Target, a NIPSNAP domain-containing protein from Pseudomonadota: MTLDHRWLHGAAFAALVLVTTLANATAATPAPEVAEHDDGTRSASIQQLRIYRVHPGNEQAFHDRFRDHALRIMARHGFDVLATWETESEGLTEFAYLLEWPDTETMQARWADFMADEEWAAIKRETGQRHGRFVDGIEDRTLRPTPYSPRSRFLPAD

Starting design, an 83-residue minibinder: GSSSRFNDKYLKELLKQEKEMLKAEKILNKLIDEVLKELDKSGSEEDKKEILEVLKIFGKSKKEFEKIKIEFYEKLDDYTFRP

Predicted structure:
């Protein structure tokens, strides 16, 4: 029953170094800035297609959060979600959804509001603590209808 | 505005950071378990007191680690879900 004092204090020091090193590493390079899109003012409706590659094992948690929280909060910020889909690509679940916007300026403003929503932030924090990583990547396409498209918008004008 | 994050360099760096964070968690938990075993084996009140003081340091380190983990996944979600 001989206590190894050097080992005990060494372990405590190692824990402090480990956490400090990790704090510095995770606080390193900030994310790239979102480029401001300035293609000029457009008054025609646009669509936005987003595709998430869902992290394997978190498919149910992803769907639960999107269904029960994201859709409601998006609606609160004036998002028009036209449809949602699930597909499989290369053995991985992909989740797709289509949005419609009156113009790019509105799209950018409403996205900024959504990403700043405090309820959404709290839900991301809680679900991230419980489940870890939700997505492995995302595709985001801003779509402008062609002149020959059967429809230039999906939602009626007031 | 089109973007893809499937082969994003920054996303790859975040995933590397996640891997290192999870490795650090395993190390921290293992050290805590080993110190708790020393407490169970201890017969001396002097030794128990010293082990308990070290466990306070581990408790503080564990709380800071959990904060780092929460902030990391929030940052990851923010990056992968932004337009």
């Amino acid at each position: 029953m001989t206590l190894d004092h050097r080992w005990l204090h060494g372990a405590a020091f190692a824990a402090l170094v480990l956490v400090t090193t990790l704090a510095n590493a995770t606080a390193a390079t900030p994310a790239p800035e979102v480029a401001e899109h300035d293609d000029g003012t457009r008054s025609a409706s646009i669509q936005q297609l987003r595709i998430y590659r869902v992290h394997p094992g978190n498919e149910q948690a992803f769907h639960d959060r999107f269904r029960d929280h994201a859709l409601r909060i998006m609606a609160r910020h004036g998002f028009d979600v036209l449809a949602t889909w699930e597909t499989e690509s290369e053995g991985l679940t992909e989740f797709a959804y289509l949005l419609e916007w009156p113009d790019t300026e509105t799209m950018q403003a409403r996205w900024a509001d959504f990403m700043a929503d405090e309820e959404w932030a709290a839900i991301k924090r809680e679900t991230g603590q419980r489940h870890g990583r939700f997505v492995d990547g995302i595709e985001d396409r801003t779509l402008r209808p062609t002149p020959y498209s059967p429809r230039s918008r999906f939602l009626p004008a007031d | 505005g089109s973007s893809s994050r499937f082969n994003d360099k920054y996303l790859k760096e975040l995933l590397k950071q996640e891997k290192e964070m999870l490795k650090a968690e395993k190390i921290l938990n293992k050290l805590i378990d080993e110190v708790l075993k020393e407490l169970d084996k201890s017969g001396s009140e002097e030794d128990k007191k010293e082990i308990l003081e070290v466990l306070k340091i581990f408790g503080k380190s564990k709380k800071e680690f959990e904060k780092i983990k929460i902030e990391f996944y929030e940052k990851l979600d923010d990056y992968t879900f932004r337009p």

The site had two main parts. The binder's two helices lay along the target's largely hydrophobic N-terminal helix, including W7, L8, A12, L18 and L22. Its ends and nearby helical turns met a more polar surface formed by target R65, K124, R125, R133 and the strand around I138. All structures and changes in binding described here were predicted by computation, and none was measured.

## Mutant 1: M21Q

M21Q left the modelled interaction about the same and was not kept. In the binder's first helix, M21 had rested against target L22, which glutamine only grazed. That hydrophobic contact seemed dispensable, though new hydrogen bonds from binder Y10 and Q17 may have compensated.

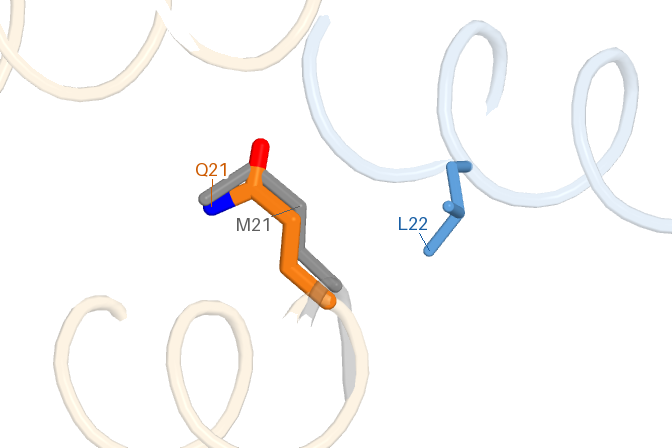
M21Q beside target L22, with the old side chain gray, the new one orange and the target's residues blue. Here and below, any dashes link polar atoms that lie close in one sampled model; the text goes by what most predictions agree on, which may be fewer bonds.

## Mutant 2: L31M + V35A + F58R + E74D

With L31M + V35A + F58R + E74D, the modelled interaction got weaker, so the start remained the working design. M31 reached target W7, L8 and A11, and D74 preserved a salt bridge to target R125. However, A35 lost valine's packing on target W7 and L8, and R58 left the target A11, A12 and A15 patch that phenylalanine had covered. Poorer coverage of this nonpolar helix was a plausible cause.

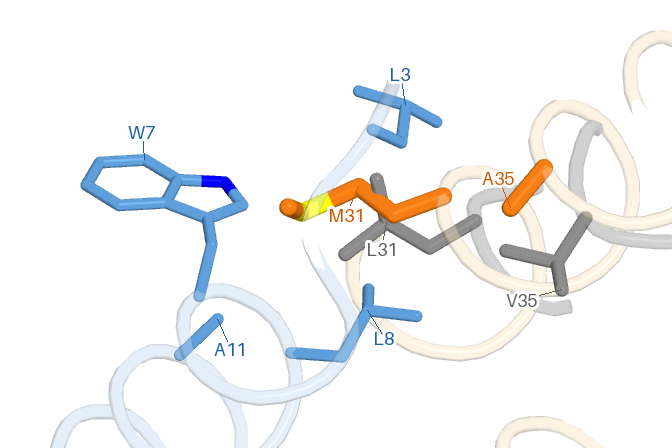
L31M and V35A near target L3, W7, L8 and A11, with the old binder laid onto the new pose.

## Mutant 3: R5G + F6E + L11Y + F58L

R5G + F6E + L11Y + F58L weakened the modelled interaction and was dropped. G5 lost arginine's backbone hydrogen bond to target I138, and position 6 moved from target I138 and E139 to P32. L58 scarcely reached the target's alanines, while Y11 gained hydrogen bonds to the backbone of target V135 and D136. The losses may have outweighed that gain, but no swap could be blamed individually.

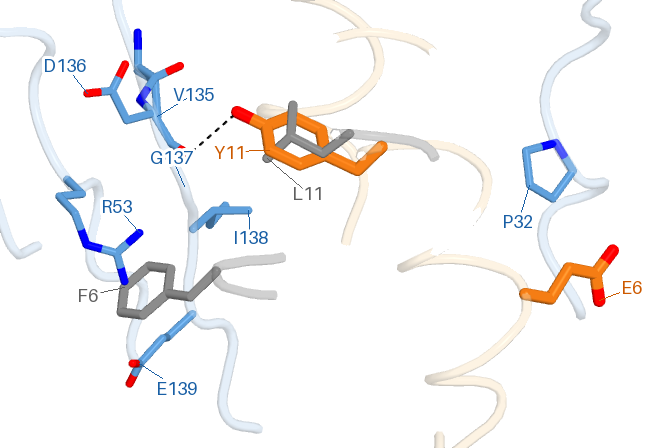
L11Y and F6E with target P32, R53 and V135 through E139.

## Mutant 4: S2Y + F6D

The modelled interaction held steady with S2Y + F6D, which was not adopted. Both sat in the binder's N-terminal loop. Y2 found no lasting contact, and D6 traded phenylalanine's packing for a negative charge near target E139. That should have been unfavorable, and the contacts did not explain the tolerance.

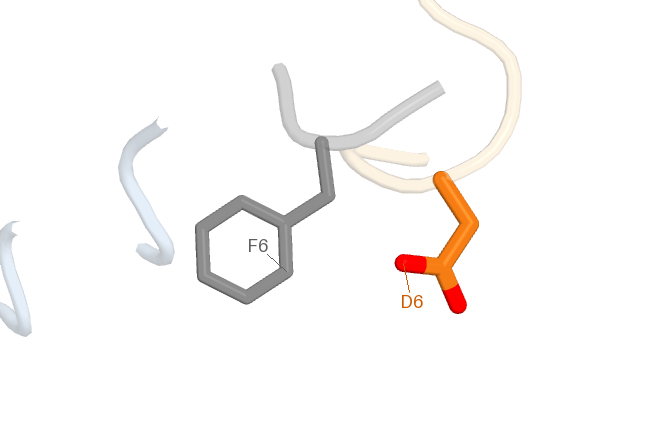
F6D, with the old binder laid onto the new pose and no target residue close enough to draw.

## Mutant 5: K41L + F65V + T80I + R82Y

K41L + F65V + T80I + R82Y gave a weaker modelled interaction and was set aside. L41 gained packing on target M1, I80 on target I138, and Y82 on target M115. Against that, the shorter V65 no longer reached target L22, and Y82 lacked arginine's hydrogen bond to the target P32 backbone. The added hydrophobic contacts apparently did not make up for the losses.

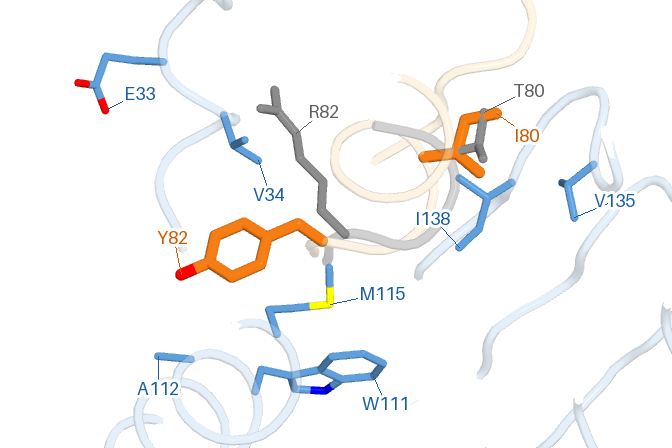
R82Y and T80I among target V34, W111, M115, V135 and I138.

## Mutant 6: S3Y + E64Q

S3Y + E64Q strengthened the modelled interaction and became the working design. Serine had only brushed target D140, whereas Y3 made a backbone-to-backbone hydrogen bond with it. Q64 packed on target V19 as glutamate had, but without a charge beside that nonpolar residue. Either change could have helped.

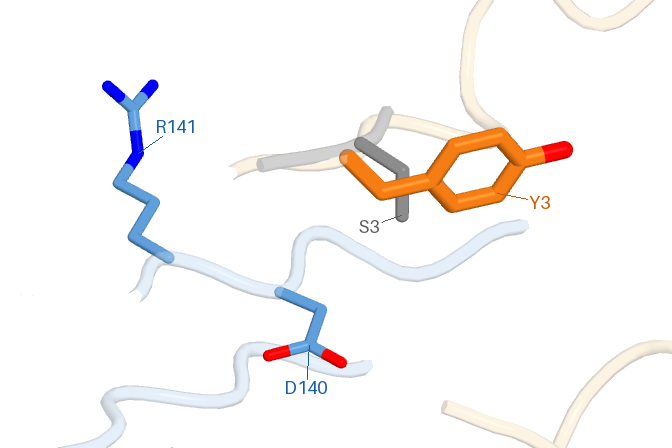
S3Y next to target D140 and R141.

## Mutant 7: I70G

The modelled interaction got stronger with I70G, which was carried forward. In the binder's second helix, I70 had packed on target R125 and Q129, and glycine hardly touched them. Its neighbors gained contacts instead: E66 and K69 with target Q129, and E74 with target A121. Removing the branched side chain may have let this stretch settle against the target, despite glycine's usual cost in a helix.

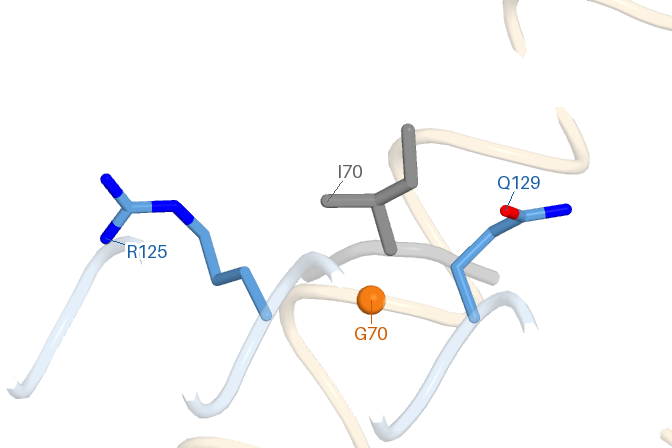
I70G facing target R125 and Q129.

## Mutant 8: A24S + F58L

A24S + F58L made no real difference to the modelled interaction and was not retained. S24 still packed on target L18. L58 again fell short of the alanine patch, but binder L28 and L31 picked up target A15 and A11. The aromatic ring thus appeared replaceable when other nonpolar side chains covered that surface.

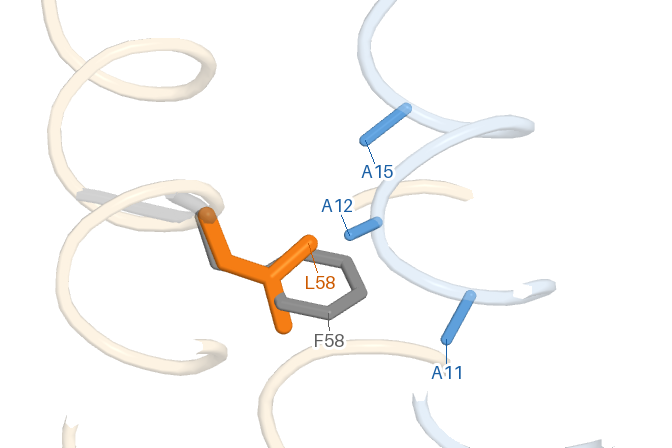
F58L over target A11, A12 and A15.

## Mutant 9: Y3K + L31V

After Y3K + L31V, the modelled interaction was essentially unchanged, as was the working design. Y3 by now only skimmed the target strand, and K3 made the backbone hydrogen bond to target D140, so that bond did not require tyrosine. V31, like leucine, made only marginal contact with target A11.

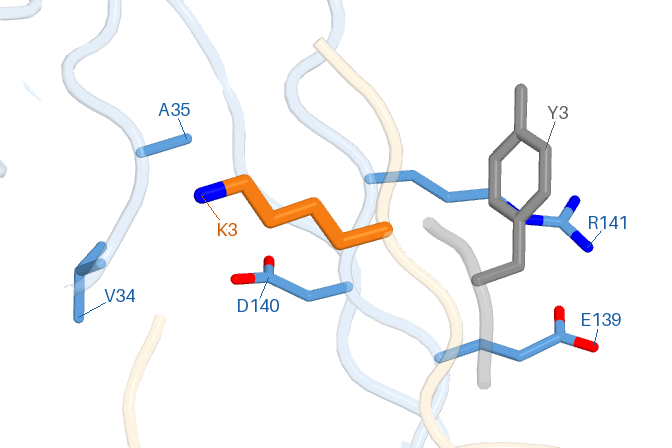
Y3K near target V34, A35 and E139 through R141.

## Mutant 10: Y10K + E50D

Y10K + E50D also left the modelled interaction level and was passed over. K10 gave up the ring's packing on target A31 and P32. The shorter D50 kept its hydrogen bond to target H5 but lost target H9 and L8. Those lost contacts seemed to contribute little.

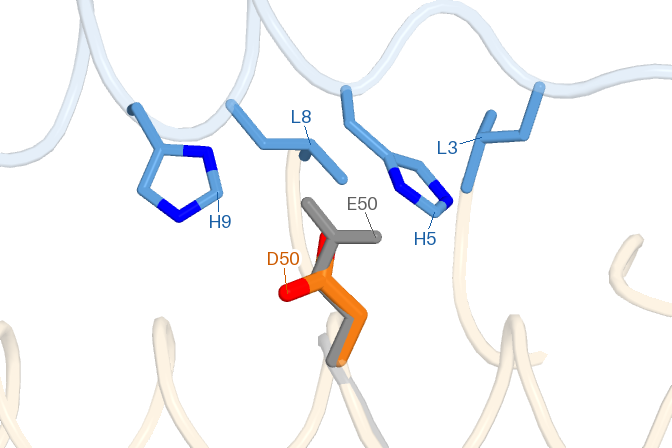
E50D with target L3, H5, L8 and H9.

## Mutant 11: E34M + K75S

No clear shift in the modelled interaction followed E34M + K75S, and neither swap was kept. M34 lay against target W7 as glutamate had. S75 was apparently too short to retain lysine's hydrogen bond to the target T26 backbone, at no evident cost.

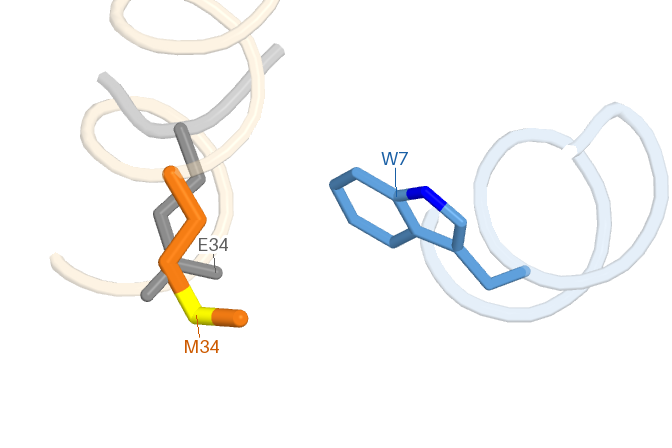
E34M against target W7.

## Mutant 12: E34R

E34R produced much the same modelled interaction and was not taken forward. Arginine also packed on target W7. With acidic, neutral and basic residues all accepted, the contact probably relied on the side chain's carbon stretch more than its charge.

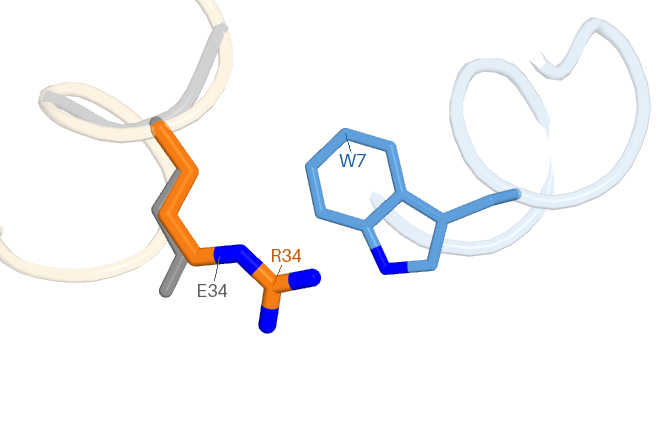
E34R against target W7.

## Mutant 13: E18V + I57L

The modelled interaction weakened with E18V + I57L, and the pair was discarded. In the first helix, E18 had formed a salt bridge with target R133, whereas valine made no stable target contact. L57 packed on target A12 just as isoleucine had, making the lost charge pair the likelier cause.

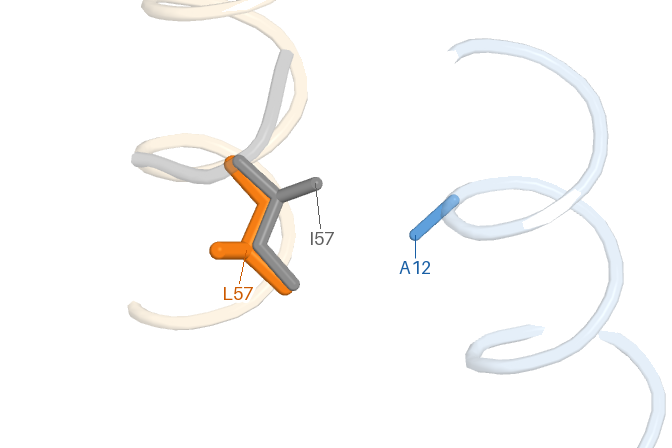
I57L beside target A12.

## Mutant 14: S4G + E18Q

S4G + E18Q made the modelled interaction weaker, leaving the working design in place. Position 4 had no consistent target contact before or after. Q18 retained glutamate's size without its charge and only grazed target R133. Together with the valine result, this suggested that the negative charge mattered, though neither swap was tested alone.

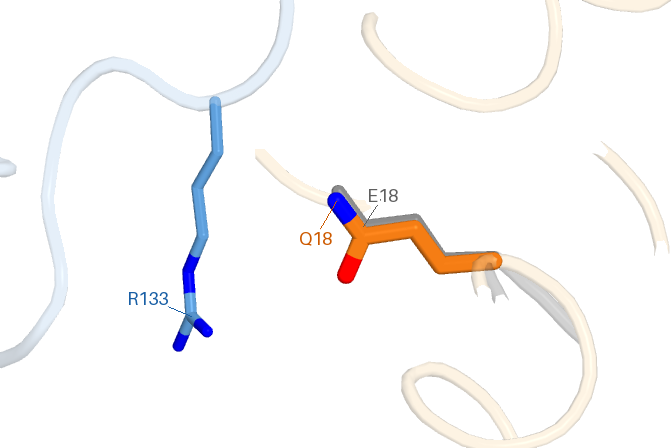
E18Q opposite target R133.

## Mutant 15: F6Y + D47V + V54I + K69N

With F6Y + D47V + V54I + K69N, the modelled interaction got far weaker, and the mutant was dropped. Y6 lost phenylalanine's contacts with target D136 and G137, and N69 lost lysine's hydrogen bond to the target Q129 backbone. V47 shifted from target L3 to H5, and the larger I54 touched target H9 as well as L8. Binder E50 and I51 also lost packing, so the second helix may have sat less well, but no single cause stood out.

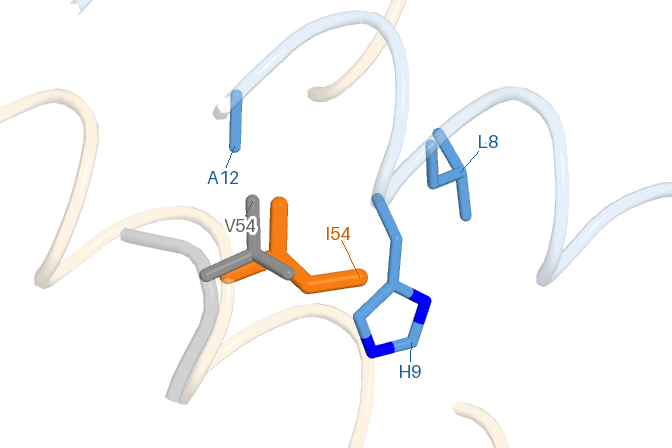
V54I near target L8, H9 and A12.

## Mutant 16: R5N + L11Y + E74Q + K75Q

R5N + L11Y + E74Q + K75Q yielded a stronger modelled interaction and became the working design. Position 5 stayed clear of the target, while Y11 came lightly against target R133, V135 and D136, which leucine had not. Q74 kept its packing and replaced the salt bridge to target R125 with a hydrogen bond. At position 75, the hydrogen bond moved from the backbone of target T26 to that of T29. These modest changes did not reveal which swap helped.

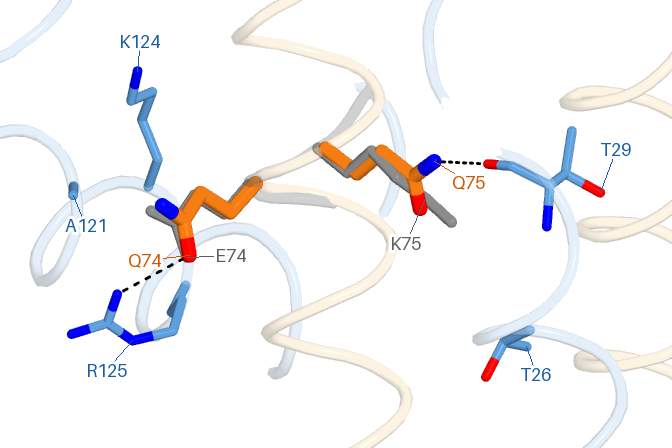
E74Q and K75Q with target T26, T29, A121, K124 and R125.

## Mutant 17: E34F + S61Y + Q64A + Q74S

E34F + S61Y + Q64A + Q74S weakened the modelled interaction and was not kept. F34 still met target W7, and Y61 added packing on target A15 and L16. A64 largely lost target V19, while S74 lost target A121 and the hydrogen bond to target R125. Shortening the two glutamines may have been costly, even though binder E71 formed a new salt bridge with target R125.

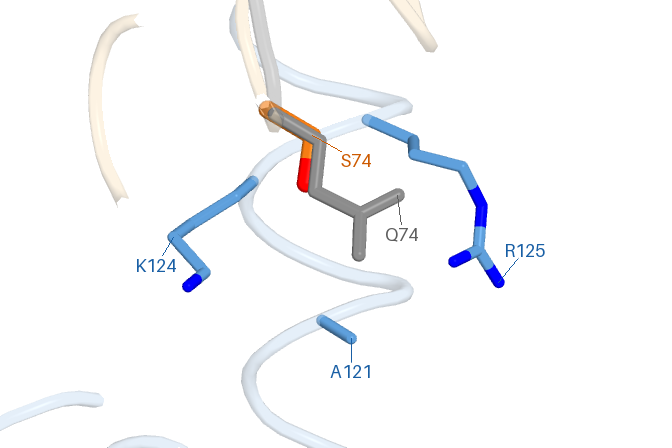
Q74S near target A121, K124 and R125.

## The resulting design

Mutant 16 was the best overall, carrying S3Y + R5N + L11Y + E64Q + I70G + E74Q + K75Q. Its modelled interaction was far stronger than the start's, and its interface was predicted with confidence.

Final sequence: GSYSNFNDKYYKELLKQEKEMLKAEKILNKLIDEVLKELDKSGSEEDKKEILEVLKIFGKSKKQFEKIKGEFYQQLDDYTFRP

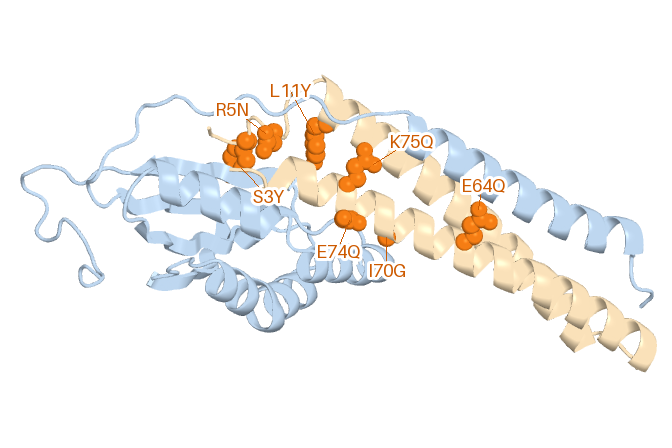
The final complex, with the target pale blue, the binder pale orange and side chains that differ from the start as orange spheres.

## What the predictions favored

Along the target's N-terminal helix, the predictions favored nonpolar coverage: binder V35 and V54 on target L8, F58 or its neighbors on the alanines, and F65 and I68 on target L22. On the polar surface, they favored an acid at binder 18 for target R133, glycine over isoleucine at 70, and long polar side chains at 69 and 74 for target Q129 and R125. Binder D77 and D78 paired with target R65 and K124, and F81 packed on target Y52 and I138, but these were never varied.

Binder positions 3, 10, 21 and 34 tolerated quite different side chains. The changes to avoid, judging mostly from combined swaps, were neutralizing E18, putting arginine at 58, and shortening 35, 64, 65, 69 or 74. Extra hydrophobic bulk elsewhere did not rescue the predicted binding of mutants that lost these contacts.